# Designing a nanobody against a HicB family antitoxin

A strand valine, offering both a greasy side chain and a backbone for hydrogen bonding, marks this site on the target, a type II toxin-antitoxin system HicB family antitoxin from Lactobacillaceae.

Target sequence: MKQDIVTYPVILTEYNDELGHYYVVTSPNIKGLVTDGETITEALFNVKDAIATMLIGIKYPKVQDPRKWRLEKDQQTSWVTVNMTK

Starting nanobody: QVQLQESGGGLVQAGGSLRLSCAASGSTSSIRFMGWYRQAPGKEREFVATIYGPDIIFYADSVKGRFTISRDNAKNTVYLQMNSLKPEDTAVYYCAVGYRRYDVDSDNADYWGQGTQVTVSS

Predicted complex (target, then binder):
Amino acid sequence: MKQDIVTYPVILTEYNDELGHYYVVTSPNIKGLVTDGETITEALFNVKDAIATMLIGIKYPKVQDPRKWRLEKDQQTSWVTVNMTK
Amino acid sequence: QVQLQESGGGLVQAGGSLRLSCAASGSTSSIRFMGWYRQAPGKEREFVATIYGPDIIFYADSVKGRFTISRDNAKNTVYLQMNSLKPEDTAVYYCAVGYRRYDVDSDNADYWGQGTQVTVSS
């Protein structure tokens, strides 16, 4: 059984608003990817599951260089490793 | 339980504009995203736009540059400003809201509106 492990960069955006304090996770590398969490740890945990679900049955996107992305003030990047091994 | 009320649909000539509204009521405190989907006759329901929190926005390629989504979180209301309308935009437009999602294209919203008809004549 071969390991099937992928790593993708994501953007966390921090919010403090009428909906509370939370982080939304997106990625220019994975079109349509979006999830959230009330902490960075929860948001990153949720996005691993989201990436795994979205990549089932498709060709994995090429990994992009997040240093080329233009971030807004409340944004930061993170790398997320996802185990696709069945 | 959440109830959704859409408004603003109607008949408009090609090139015209419409503004859709959808107000959420009930147990709304944890709604994290609000969005719009549409279904034309004989087609599957398709994603139009979604807004996550106040300003993380996704559009379908077919509407990008012509449609603008916005929300008023204090009123639990989402808007869709539709400009430069085309006959191909004719559909029933559904408001959809929810707590969490993985993919803007998935039909996994927690609550759906009844839909509002938009008809664009040539």

Numbering is sequential along each chain, not by an antibody scheme. The valine is target V34, met by the binder's CDR2 and CDR3 loops. All structures and outcomes here are computed, not measured. Each variant edits the best design so far and is compared with it.

## 1. G53R

Binder G53, in CDR2, grazes target L19 and Y22. How would affinity compare with arginine here?

Result: Predicted affinity is lower. No reliable pose emerges; the long side chain may not fit these surroundings.

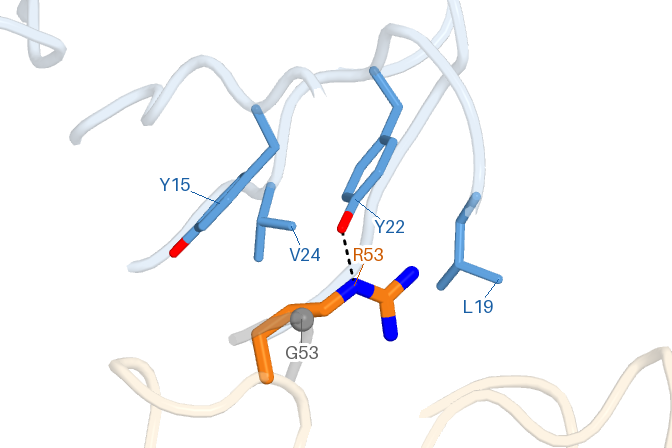
G53R is shown with the old side chain gray, the new one orange, and target Y15, L19, Y22 and V24 blue. These views use one predicted model apiece and draw its polar contacts as dashes; some don't hold up in repeat predictions, and the text doesn't count them.

## 2. R101S

Binder R101, in CDR3, rests against target V34. Does serine outperform it?

Result: No, they are predicted to perform alike, and R101 stays. Serine gains a backbone hydrogen bond to target T35 while binder F58 leaves target G32, possibly an even trade.

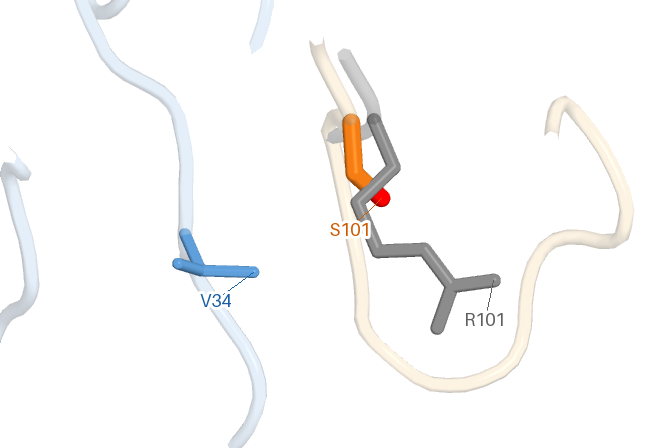
R101S is shown beside target V34.

## 3. Y52Q/Y102K

Binder Y52, in CDR2, lies against target V24, V34, T35 and D36, hydrogen bonding to D36. Binder Y102, in CDR3, pairs backbones with target V34, hydrogen bonds to D49 and touches A50. What do these edits do to complex formation?

Result: It is predicted to be disfavored. The pose is uncertain; lost aromatic packing may matter, but neither edit can be singled out.

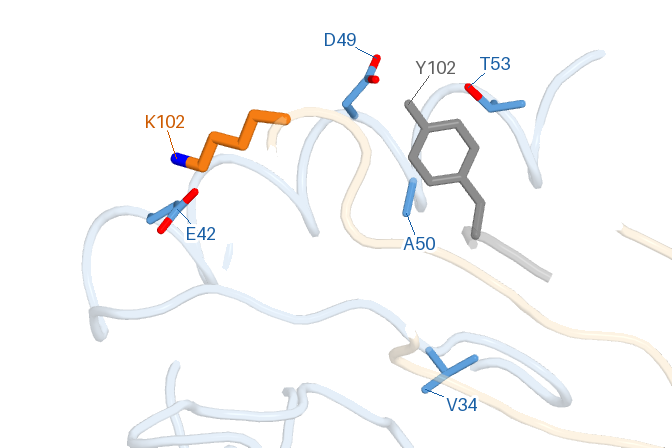
Y102K is overlaid on the earlier pose near target V34, D49 and A50.

## 4. D105E

Binder D105, in CDR3, has no lasting target contact. Does the longer glutamate leave binding intact?

Result: Yes, and predicted binding improves, so D105E is carried forward. Glutamate finds no steady partner either, so the contacts do not explain the gain.

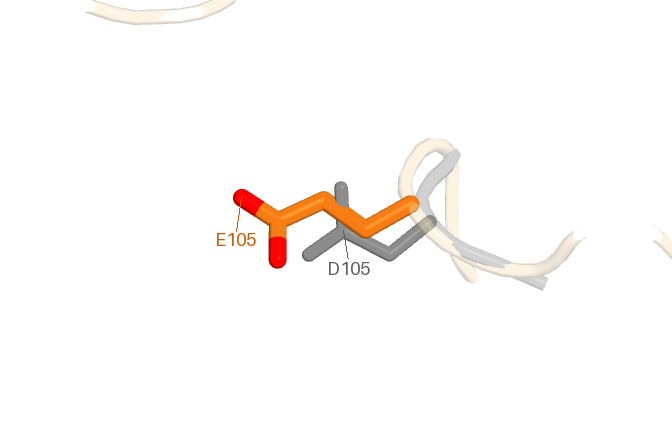
D105E is shown with no target residue close enough to draw.

## 5. P54E/R100S

Binder P54, in CDR2, sits against target Y15, and binder R100, in CDR3, hydrogen bonds to target N46. Imagine both edits together: how would affinity compare?

Result: Predicted affinity is far lower, with no dependable pose. Losing proline's rigidity or arginine's hydrogen bond could contribute.

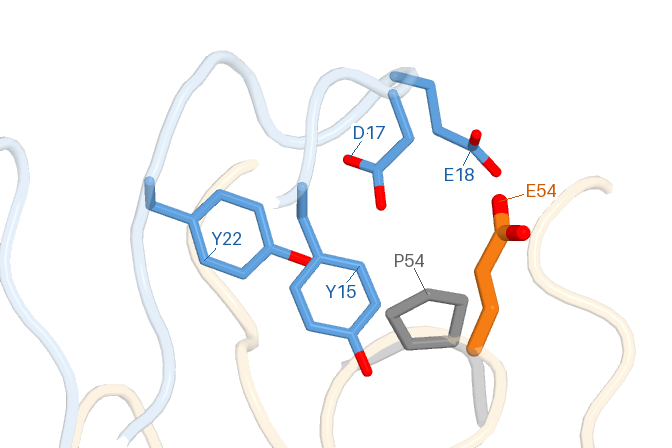
P54E is shown near target Y15, D17, E18 and Y22.

## 6. R101Y

Binder R101 leans on target V34. Does tyrosine do better?

Result: No, it is predicted to underperform. Tyrosine only brushes target V34 and T35, suggesting that its rigid ring adds bulk without useful packing.

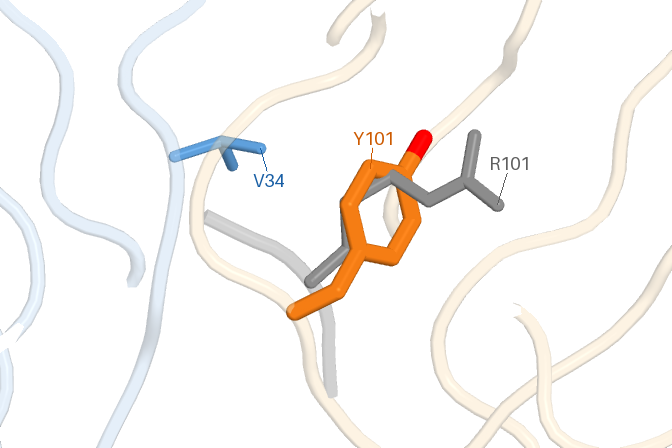
R101Y is shown beside target V34.

## 7. D55L

Binder D55, in CDR2, hydrogen bonds to target Y15. How does leucine affect complex formation?

Result: Formation is predicted to be disfavored, and the pose is unresolved. Leucine's side chain cannot hydrogen bond, and this spot may prefer a polar group.

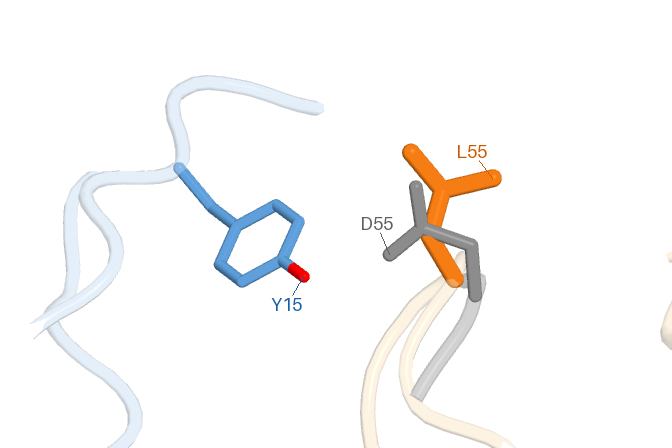
D55L is shown beside target Y15.

## 8. R100S

Binder R100 hydrogen bonds to target N46. Does serine, on its own, leave binding intact?

Result: No, it impairs predicted binding. Serine only skims target D36, probably too short to reach N46, and binder N73 loses target E18. The larger drop in variant 5 suggests that P54E adds its own harm.

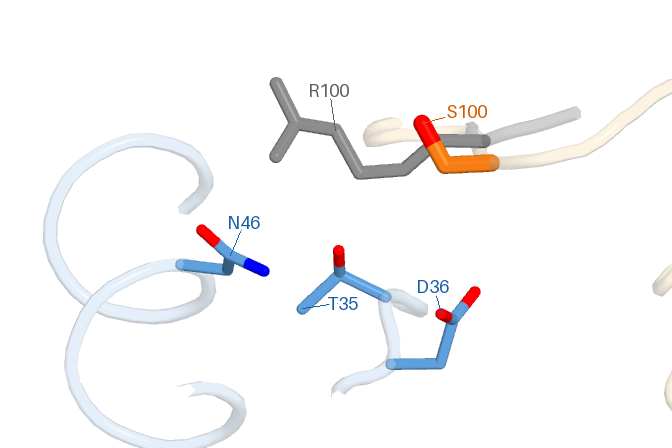
R100S is shown near target T35, D36 and N46.

## 9. G53R/I56T

In CDR2, binder G53 grazes target Y22, and binder I56 nestles against target Y15, V24 and T26. How would affinity compare after both edits?

Result: Predicted affinity is higher, and both are carried forward. Arginine packs against target L19, while threonine touches the target only lightly. Binder P54 gains target Y22 and binder E105 gains target K31, though binder R32, Y52 and N73 lose some packing. Since G53R hurts in variant 1, the smaller threonine may make room for it, but I56T is not tried alone and D105E is now present too.

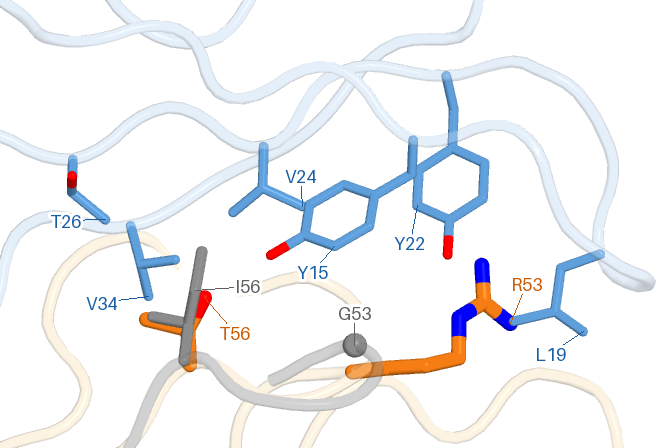
G53R/I56T is shown near target Y15, L19, Y22, V24 and T26.

## 10. F58R

Binder F58, in CDR2, covers target G32 and V34. Does arginine outperform it?

Result: No, it is predicted to do far worse. Arginine merely brushes target K31 and G32, and binder framework residue D61 loses its salt bridge to K31, although binder Y52 regains target V24. A positive charge probably suits neither the nonpolar patch nor the nearby lysine.

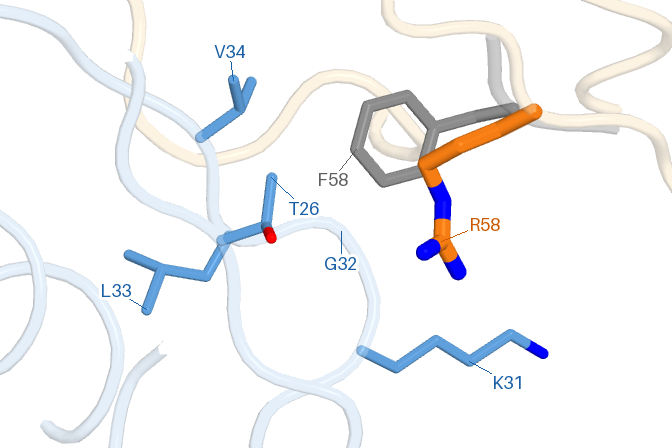
F58R is shown near target K31, G32 and V34.

## 11. Y102R

Binder Y102 pairs backbones with target V34 and now rests on the target's helical A50 and M54. What does arginine do to complex formation?

Result: It is predicted to be disfavored. Arginine touches target A50 and T53, and binder Y52 regains target V24, but the backbone hydrogen bond disappears, which may explain the decline.

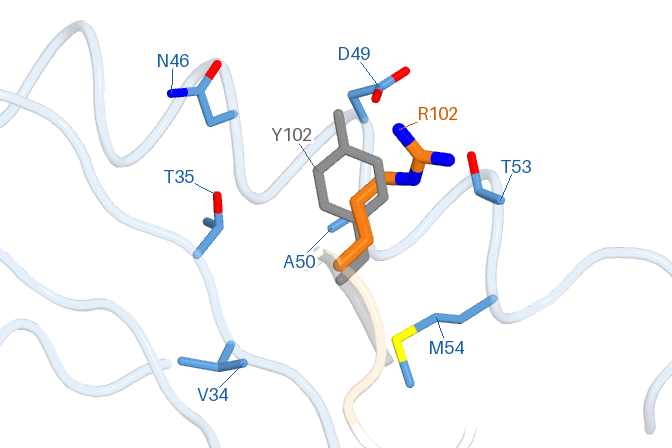
Y102R is shown near target V34, A50, T53 and M54.

## 12. D55N/Y102H

Binder D55 hydrogen bonds to target Y15, while binder Y102 meets target V34, A50 and M54. Do these edits leave binding intact?

Result: Yes, predicted binding is essentially untouched; neither edit is kept. Histidine retains the backbone bond and target A50. Asparagine has no steady contact and binder E105 leaves target K31, perhaps offset by binder R53 reaching target Y22 and forming a salt bridge with target D36.

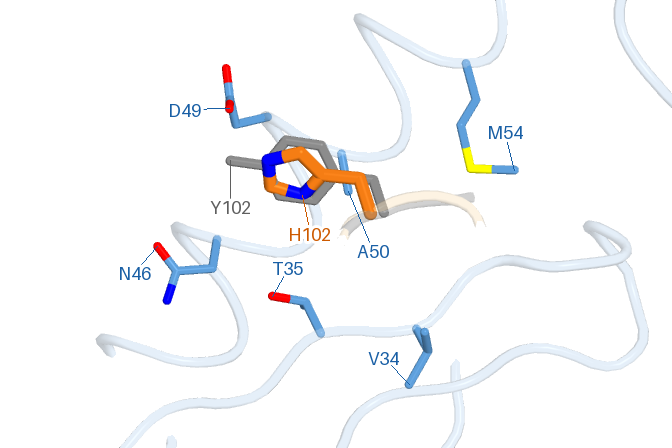
Y102H is shown near target V34, A50 and M54.

## 13. R101G

Binder R101 now only grazes target V34 and T35. How would affinity compare without its side chain?

Result: Predicted affinity is higher, and R101G is carried forward. Glycine keeps those light contacts, and binder Y52 regains target V24. Less bulk or more backbone freedom may help the loop settle.

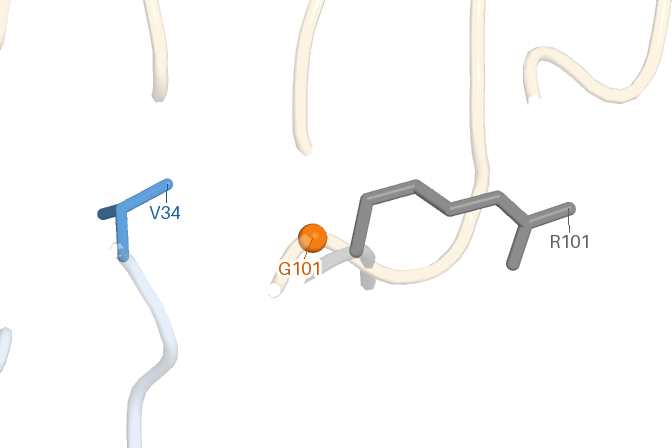
R101G is shown beside target V34.

## 14. Y52K

Binder Y52 spans target V24, V34, T35 and D36, hydrogen bonding to D36. Does lysine outperform it?

Result: No, it is predicted to underperform badly, without a reliable pose. A flexible, charged chain probably cannot replace a broad ring over the valines.

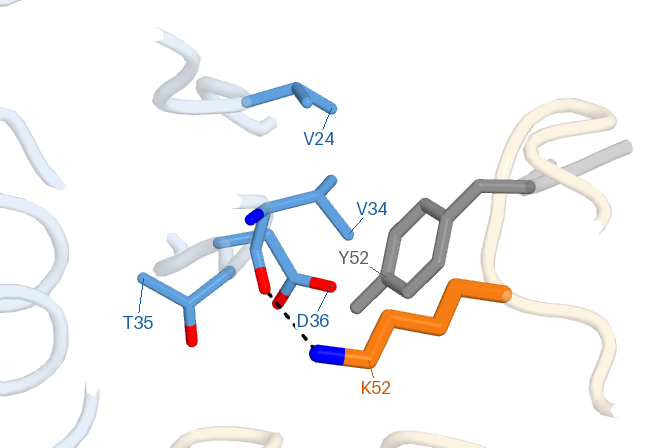
Y52K is shown near target V24, V34, T35 and D36.

## 15. D103L

Binder D103, in CDR3, touches target M54. How does leucine affect complex formation?

Result: Formation is predicted to be strongly disfavored. Leucine packs against target T53 and M54, but binder V104 loses target V34, and binder E105 loses target K31 and G32. The new packing may pull the loop out of place.

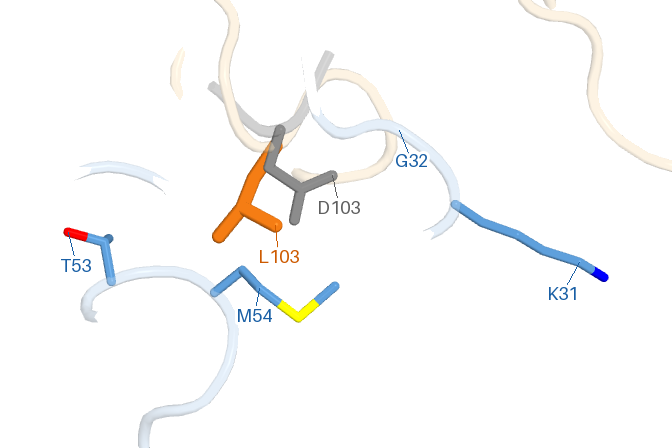
D103L is shown near target K31, G32, T53 and M54.

## 16. Y102G

Binder Y102 pairs backbones with target V34, its ring now against target A50 and T53. Does glycine leave binding intact?

Result: Yes, and predicted binding improves, so Y102G is carried forward. The ring's packing goes but the backbone hydrogen bond stays, suggesting that the main chain matters most here.

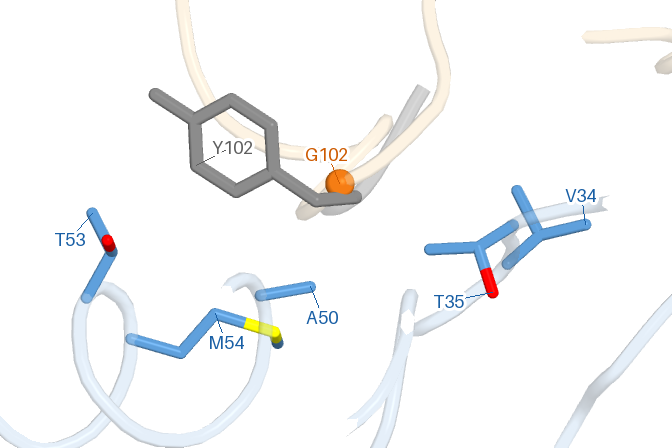
Y102G is shown near target V34, A50 and T53.

## 17. R53K/G101T

Binder R53 rests on target L19, and binder G101 skims target V34 and T35. How would affinity compare after both edits?

Result: Predicted affinity is far lower. Lysine only brushes target L19, V24 and D36, while threonine packs against target T35. Looser CDR2 packing or a stiffer CDR3 could be responsible; the edits are not separated.

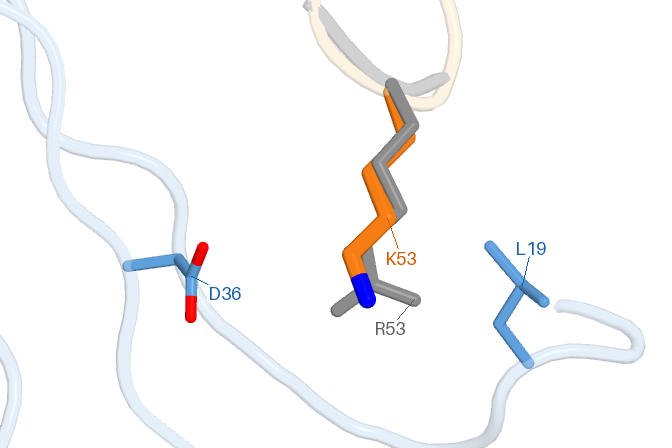
R53K is shown near target L19 and D36.

## What this target wants

The best design overall carries G53R/I56T/R101G/Y102G/D105E. It is predicted to bind far better than the start, with a confidently modelled interface.

Final sequence: QVQLQESGGGLVQAGGSLRLSCAASGSTSSIRFMGWYRQAPGKEREFVATIYRPDTIFYADSVKGRFTISRDNAKNTVYLQMNSLKPEDTAVYYCAVGYRGGDVESDNADYWGQGTQVTVSS

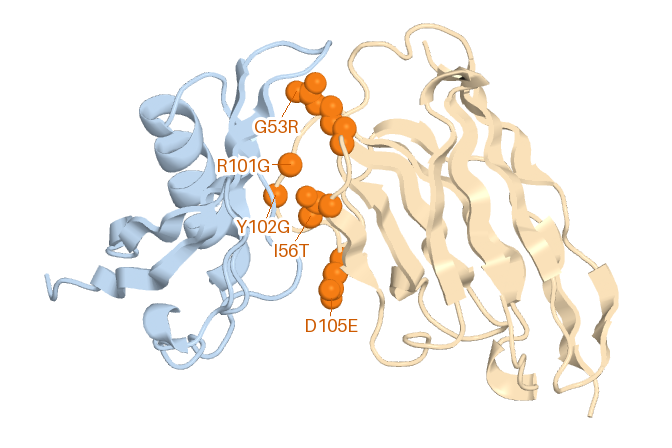
The final complex shows the target pale blue, the binder pale orange, and side chains that differ from the start as orange spheres.

The predictions favor aromatic rings at binder positions 52 and 58, covering target V34 and its neighbors. Around them, they favor binder P54 against target Y15 and Y22, a small polar residue at 55, and binder R53 on target L19 when accompanied by threonine at 56. Binder R32 and D61 supply salt bridges to target D36 and K31 respectively, though neither is varied.

In CDR3, the predictions favor backbone hydrogen bonds from binder 102 to target V34 and from binder V104 to target G32. Glycine does best among the residues tried at 101 and 102, alongside binder R100, D103 and E105.

They argue against a positive charge replacing the rings at binder 52, 58 or 102, leucine at 55 or 103, glutamate at 54, serine at 100 and tyrosine at 101. Extra packing at one position appears to be a poor trade when it costs the neighbors their contacts.